The binder covered a mostly helical surface of the target, a DUF1572 domain-containing protein from Planctomycetales. Two of the target's helices lay side by side there, offering a hydrophobic patch with acidic and polar residues around its edges.

Target sequence: MRISTSAIDPTSNNEWNTKMSELSDAVVVTINENFDEAMKKIRHCLDQLNDEQIWWRPQEGMNSIGNLLLHLSGNVTQWIMAGIGGEPDNRDRPGEFSADGVMNKSELIDRLQNTVNVAKQTLNEVPESELLSPRKIQAFETHVLGAALHVVSHFHGHMQEIIWLTRSQLGADYSFEWAPKTPEQGA

Starting minibinder, 86 residues: SSSDAEAVEAILRFAERAAEDGSRRDMKAALLLLALFYLRLDRESDDDDAEGFFAYRIMFNVDDMDPDQIADAIERLSERLRARLS

Predicted structure:
Amino acid sequence: MRISTSAIDPTSNNEWNTKMSELSDAVVVTINENFDEAMKKIRHCLDQLNDEQIWWRPQEGMNSIGNLLLHLSGNVTQWIMAGIGGEPDNRDRPGEFSADGVMNKSELIDRLQNTVNVAKQTLNEVPESELLSPRKIQAFETHVLGAALHVVSHFHGHMQEIIWLTRSQLGADYSFEWAPKTPEQGA
Amino acid sequence: SSSDAEAVEAILRFAERAAEDGSRRDMKAALLLLALFYLRLDRESDDDDAEGFFAYRIMFNVDDMDPDQIADAIERLSERLRARLS
């Protein structure tokens, strides 16, 4: 049985489709650029640290920067590539937090960068019609948009934690990515 | 830019539809998207970054907000975004 096209306003459908396309474009651009900004800040931290500092824990039972980098790679893979993209989910979450000295700085950042690159590809390939499609990830019920926003927000949260761990180790030796000049610095 | 202004308006139309539908999930998504969009625009601002902290406070507390708090936050963020882009 077909529903008559006279019961549907063609102009209204065209306006909705145009507005959905605009929303989808805003989502992809915003999320992907926030991934890139977080990666830039993480690299700025790692450029100032050696491998021992990467695996340093402030106290027994707390996480190192190395743990957080593995955790970010696992979280992004599980939520975006598996949860949104349909890839197999082989995450070893306990291994992310128990790891100690298993990878050097270059290996950690290269793994995370590759993870982010694949995640951005996955998001770029989501059809606009799928943006609000339901998803169930780690027992949370959401949709594609909600899952992507959760992951980027979580990524930024741990990026701030990595900055804090870097500054706590370097103190006055920490080099800010951007800082205003003071009269003392200009003399 | 005009494309940034168009993006903000698209997000706000999504938020309005979410409110009309009573979809708290979609209102949260709209709020998070606005906060991330604001953070994206703010990353080249001066060290007077009180507004960057504003976006992060929303991002980290959204799950504890009731619908009225979400709507108020959307309004406040939209005002800041429109002012930044005007």

Structures and binding effects alike were computational predictions, with no experimental measurements behind them.

At the start, the binder's first helix lay against target E22, L23 and A26. Its second crossed target L145, L149, T30 and N34, and its third reached target S153, H156 and G157. Each variant was compared with the baseline, the best design up to that point.

## Variant 1: A29S

Binder A29, in helix 2, rested against target L145. Swapping it for serine was predicted to improve binding, and the variant became the baseline. S29 kept the same contact and showed no new hydrogen bond to the target, so the contacts did not explain the gain.

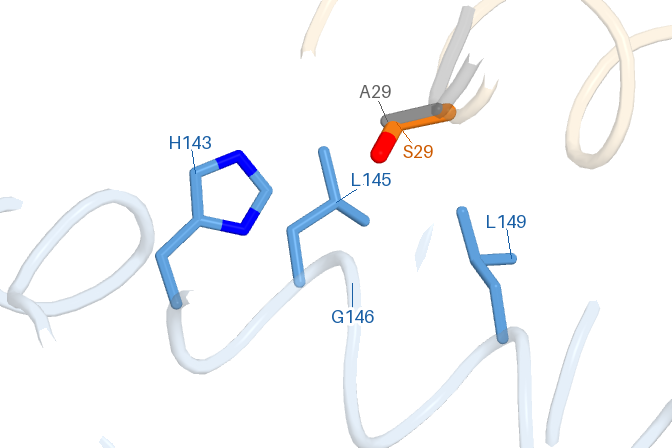
A29S beside target H143, L145, G146 and L149, with the old side chain gray, the new one orange and target residues blue. In every panel, a dashed line is a polar contact in that particular model; the text counts only contacts that most of the models share.

## Variant 2: R17I + S29H + F60S

Binder R17 grazed target W16, S29 touched L145, and F60 lay against G157. With all three swapped, predicted affinity fell sharply. The binder shifted: I17 met target S12, H29 moved to G146 and L149, and S60 only brushed G157 and Q160. Helix 1 lost contacts with target E22 and A26. Crowding at position 29 or loss of the F60 ring could have contributed, but the effects could not be separated.

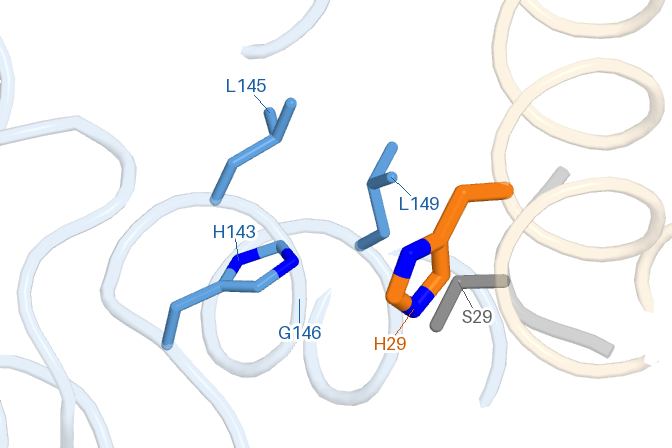
S29H with target H143, L145, G146 and L149.

## Variant 3: Y38L

Binder Y38, in helix 2, had no consistent contact with the target. Leucine there left predicted binding about the same, and the swap was not kept. L38 also stayed off the interface, which probably explained the tolerance.

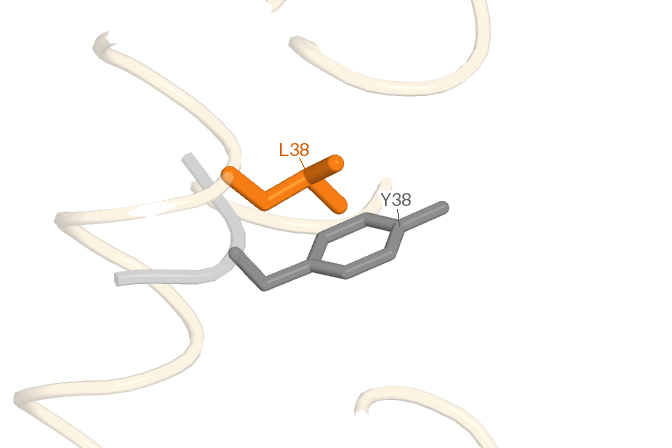
Y38L, with no target residue near enough to draw.

## Variant 4: R25E

Binder R25, early in helix 2, leaned on target H143. Computed binding was essentially unchanged by the charge reversal, so arginine stayed. E25 retained the H143 contact and hydrogen-bonded to target T142, while binder Y56 stopped resting on H156. This edge position seemed to accept either charge.

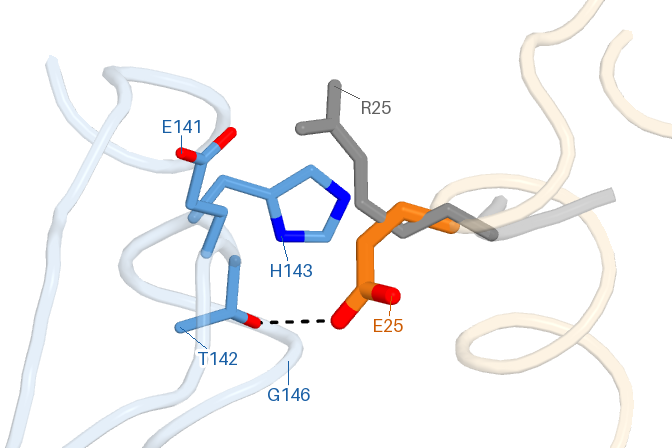
R25E with target E141, T142, H143 and G146.

## Variant 5: A7H + R40K + L81A

Binder A7 only just reached target A26. R40 lay against V29 and formed a salt bridge with E33, while L81, in helix 4, was off the interface. Together the swaps were predicted to boost binding, and all three entered the baseline.

H7 covered target A26 and V29, K40 still touched V29 and E33 without the salt bridge, and A81 remained out of contact. The larger histidine may have filled space along the target helix, though no swap could be credited individually.

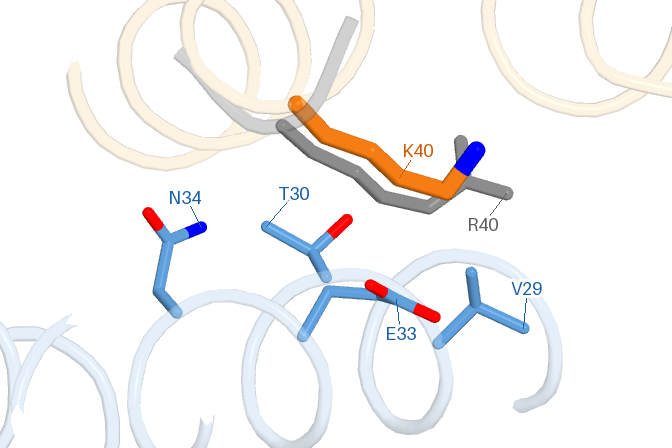
R40K with target V29, T30, E33 and N34.

## Variant 6: L33G + K40R + R43Y

In helix 2, binder L33 nestled among target V27, T30 and L149, and K40 touched V29 and E33. R43 hydrogen-bonded to N34 and made a salt bridge with E37. Predicted binding was far weaker after these swaps, and the variant could not be placed reliably on the target.

Arginine had already been accommodated at position 40, so suspicion fell on the other two. Glycine removes a hydrophobic side chain and loosens a helix, while tyrosine lacks the charge to pair with glutamate.

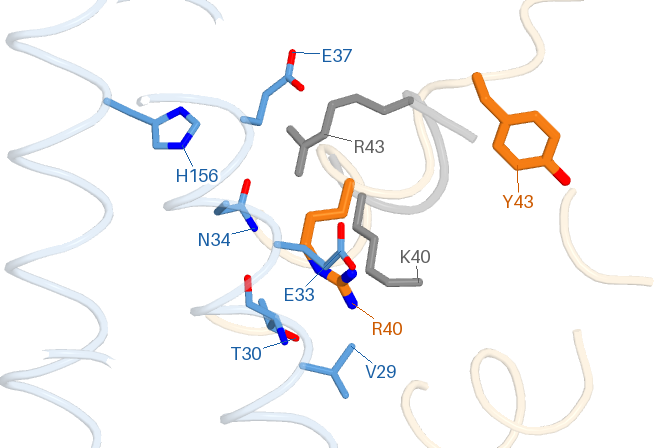
R43Y and K40R, laid onto the baseline's pose, with target V29, T30, E33, N34, E37 and H156.

## Variant 7: R17E

Binder R17, in helix 1, had no lasting target contact in this baseline. Computed binding went down with glutamate, and the swap was dropped. E17 made no lasting contact either, leaving the cause unclear. Adding negative charge to an acidic binder facing acidic target residues was one possibility.

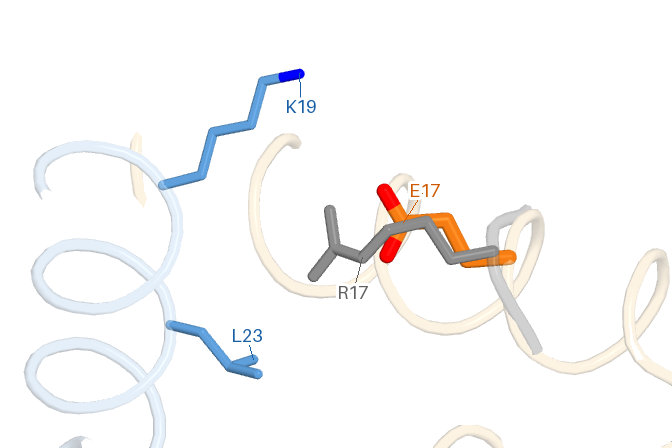
R17E near target K19 and L23.

## Variant 8: F37L

Binder F37, in helix 2, rested on target T30. Leucine was predicted to diminish binding, so phenylalanine stayed. L37 hardly reached T30, and binder R43 lost its hydrogen bond to N34, although K40 gained a salt bridge with E33. The smaller side chain probably filled this space less well.

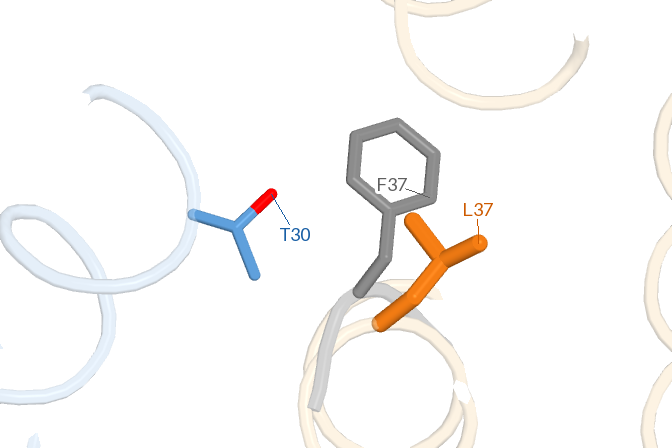
F37L beside target T30.

## Variant 9: L12E

Binder L12, in helix 1, did not regularly touch the target. Predicted affinity held roughly level with glutamate, and the baseline stood. E12 was also out of contact, suggesting a position exposed enough to accept a charge.

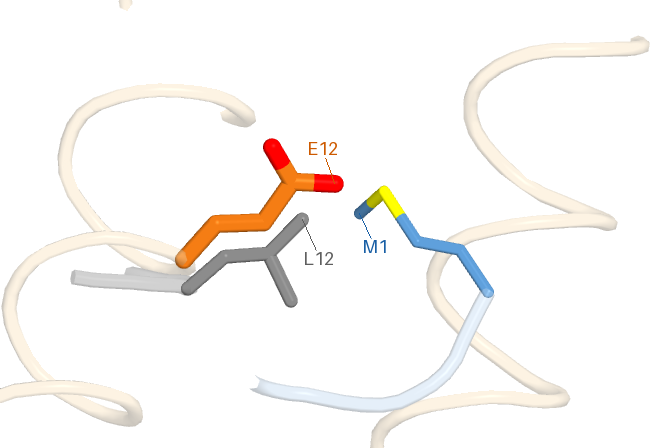
L12E with target M1.

## Variant 10: S29K

Binder S29 sat against target L145. Lysine was predicted to impair binding severely and was rejected. No dependable arrangement of the complex emerged, so new contacts could not be read. A long, charged side chain likely could not fit this close, hydrophobic spot. That agreed with alanine and serine being accommodated and with the histidine-bearing variant faring poorly.

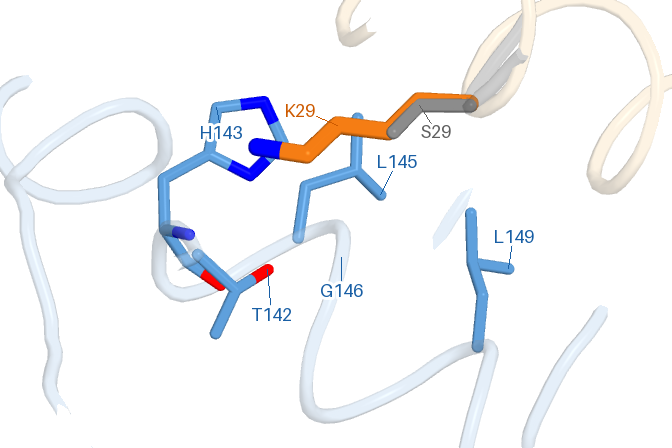
S29K, laid onto the baseline's pose, with target T142, H143, L145, G146 and L149.

## Variant 11: I11L

Binder I11, in helix 1, lay against target A26. With its isomer leucine, predicted affinity fell steeply, and isoleucine was retained. L11 still touched A26, but binder A10 lost target E22, F14 lost L132, and D26 lost its hydrogen bond to H143. Moving the side chain's branch point apparently disturbed how neighbouring residues seated, and a new salt bridge from binder K40 to E33 did not compensate.

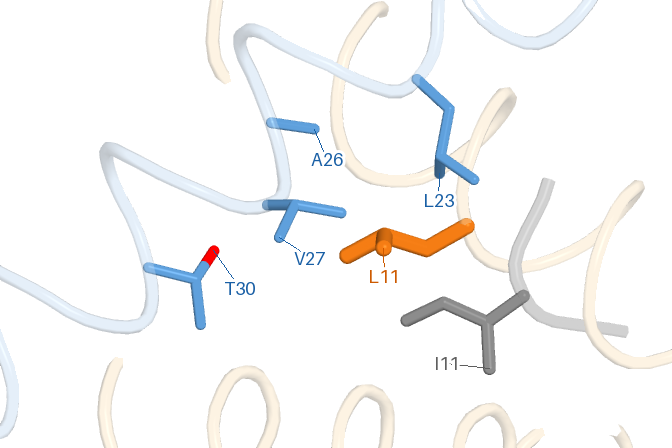
I11L with target L23, A26, V27 and T30.

## Variant 12: G52V

Binder G52, in helix 3, had no sustained target contact. Predicted binding was stronger with valine, and the swap joined the baseline. V52 did not contact the target either. Elsewhere, binder R43 gained a salt bridge with E33, while F37 lost T30 and Y56 lost its hydrogen bond to H156. Replacing a flexible glycine may have steadied the helix or filled space within the binder.

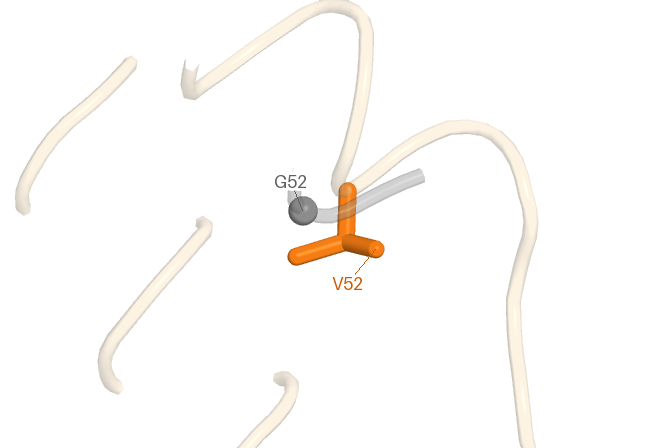
G52V, with no target residue close enough to show.

## Variant 13: R17E + E44K + Y56R

Binder R17, E44 and Y56, in helices 1, 2 and 3 respectively, all lacked stable target contacts by this point. Computed binding went down when they were swapped together, and none was kept. E17 formed a salt bridge with target K19, while K44 and R56 found no regular partner. The contacts did not explain the decline, though R17E alone had also been unfavorable on the previous baseline.

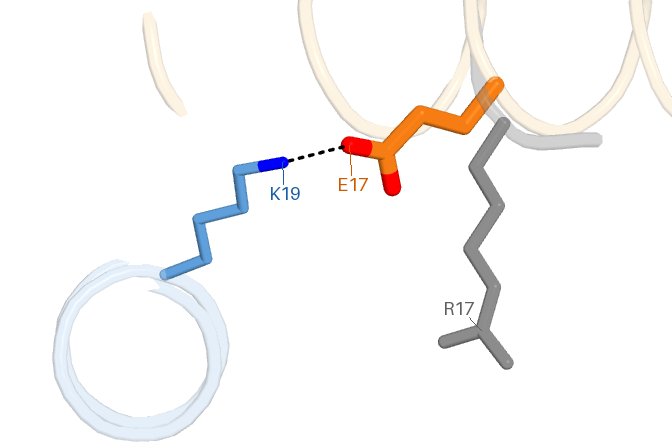
R17E with target K19.

## Variant 14: L32Y

Binder L32, in helix 2, met target L149. Tyrosine was predicted to diminish binding greatly, so leucine remained. Y32 still touched L149, but binder F60 lost its contact with H156. The bulky ring and its hydroxyl probably suited a snug leucine-to-leucine contact poorly.

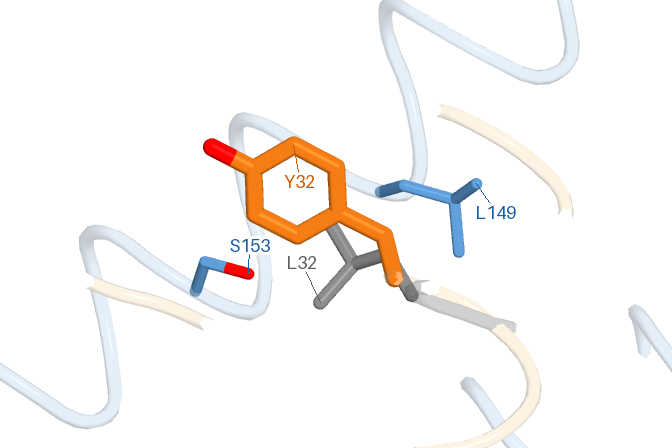
L32Y with target L149 and S153.

## Variant 15: Y56R

Binder Y56 had hydrogen-bonded to target H156 and Q160 at the start, but had no persistent contact in this baseline. With arginine alone swapped in, predicted binding was weaker, and tyrosine stayed. R56 merely skimmed H156 and Q160, while binder H7 lost target D25, R43 lost its hydrogen bond to N34, and F60 lost H156. The ring may have helped position its neighbours.

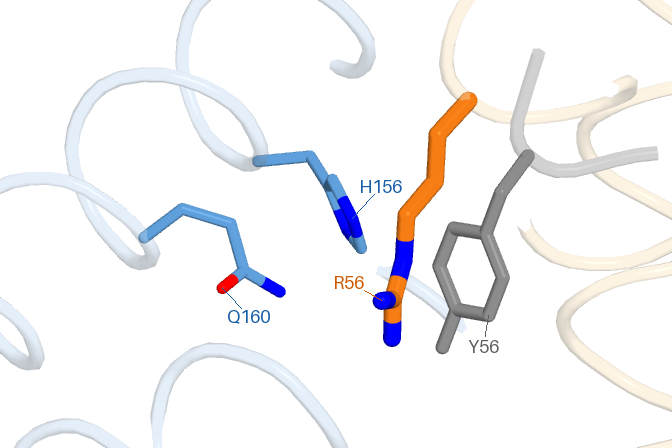
Y56R near target H156 and Q160.

## Variant 16: E44K

Binder E44, late in helix 2, stood clear of the target. Predicted affinity fell with lysine, and the swap was discarded. K44 also stayed clear. Binder Y56 regained target H156, but M59 and F60 lost it, and H7 lost D25. The effect seemed indirect, perhaps through altered charge pairing within the binder.

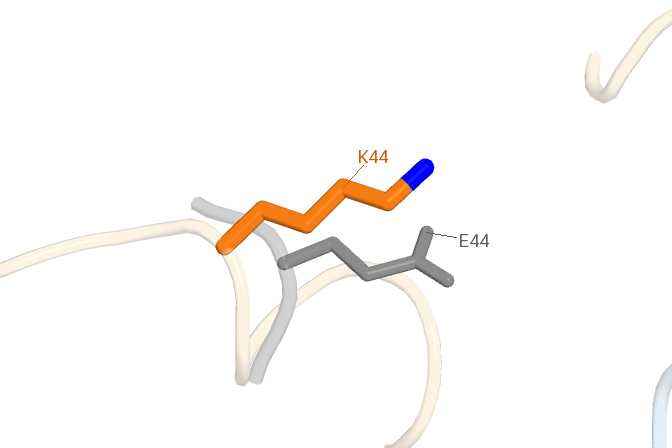
E44K, with the old binder laid onto the new pose and no target residue near enough to draw.

## The final design

The best design was variant 12, carrying A7H + A29S + R40K + G52V + L81A. Its predicted binding was far stronger than the starting design's, and its interface was modelled with confidence.

Final sequence: SSSDAEHVEAILRFAERAAEDGSRRDMKSALLLLALFYLKLDRESDDDDAEVFFAYRIMFNVDDMDPDQIADAIERLSERARARLS

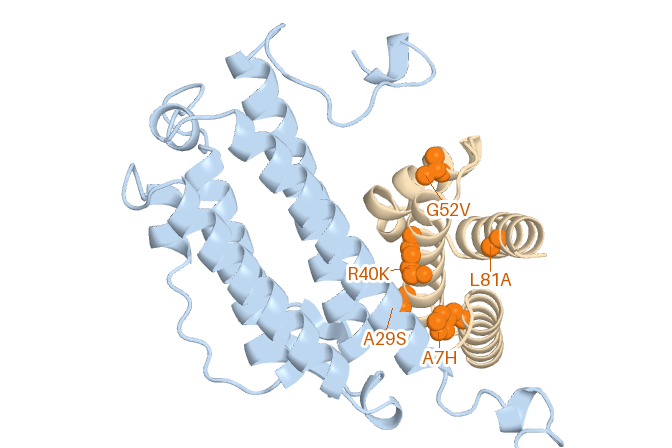
The final complex, with the target pale blue, the binder pale orange and side chains that differ from the start as orange spheres.

## What this target wants

The predictions favored a closely fitted hydrophobic centre: binder I11 on target A26, F14 against L23, L132 and L145, L32 on L149, L33 among V27, T30 and L149, and L36 by N34 and V152. Shape mattered, since even leucine at 11 was costly, as was tyrosine at 32. Position 29, facing target L145, favored a small side chain, with serine the best tried.

Around that centre, the favored design placed binder H7 over target D25, A26 and V29, with K40 and R43 facing the acidic E33 and E37. Binder D26 hydrogen-bonded to target H143, D48 paired with K181, and M59 and F60 covered the area around H156. Several of these positions were never varied alone, so their preferences remained less certain.

Away from steady contact, the predictions favored valine over glycine at binder position 52 and keeping R17, F37, E44 and Y56, whereas 12 and 38 tolerated the swaps tried, as did 25 at the edge. They argued against adding bulk at 29 or 32, removing the L33 and R43 side chains together, or treating a new salt bridge as proof of a better design.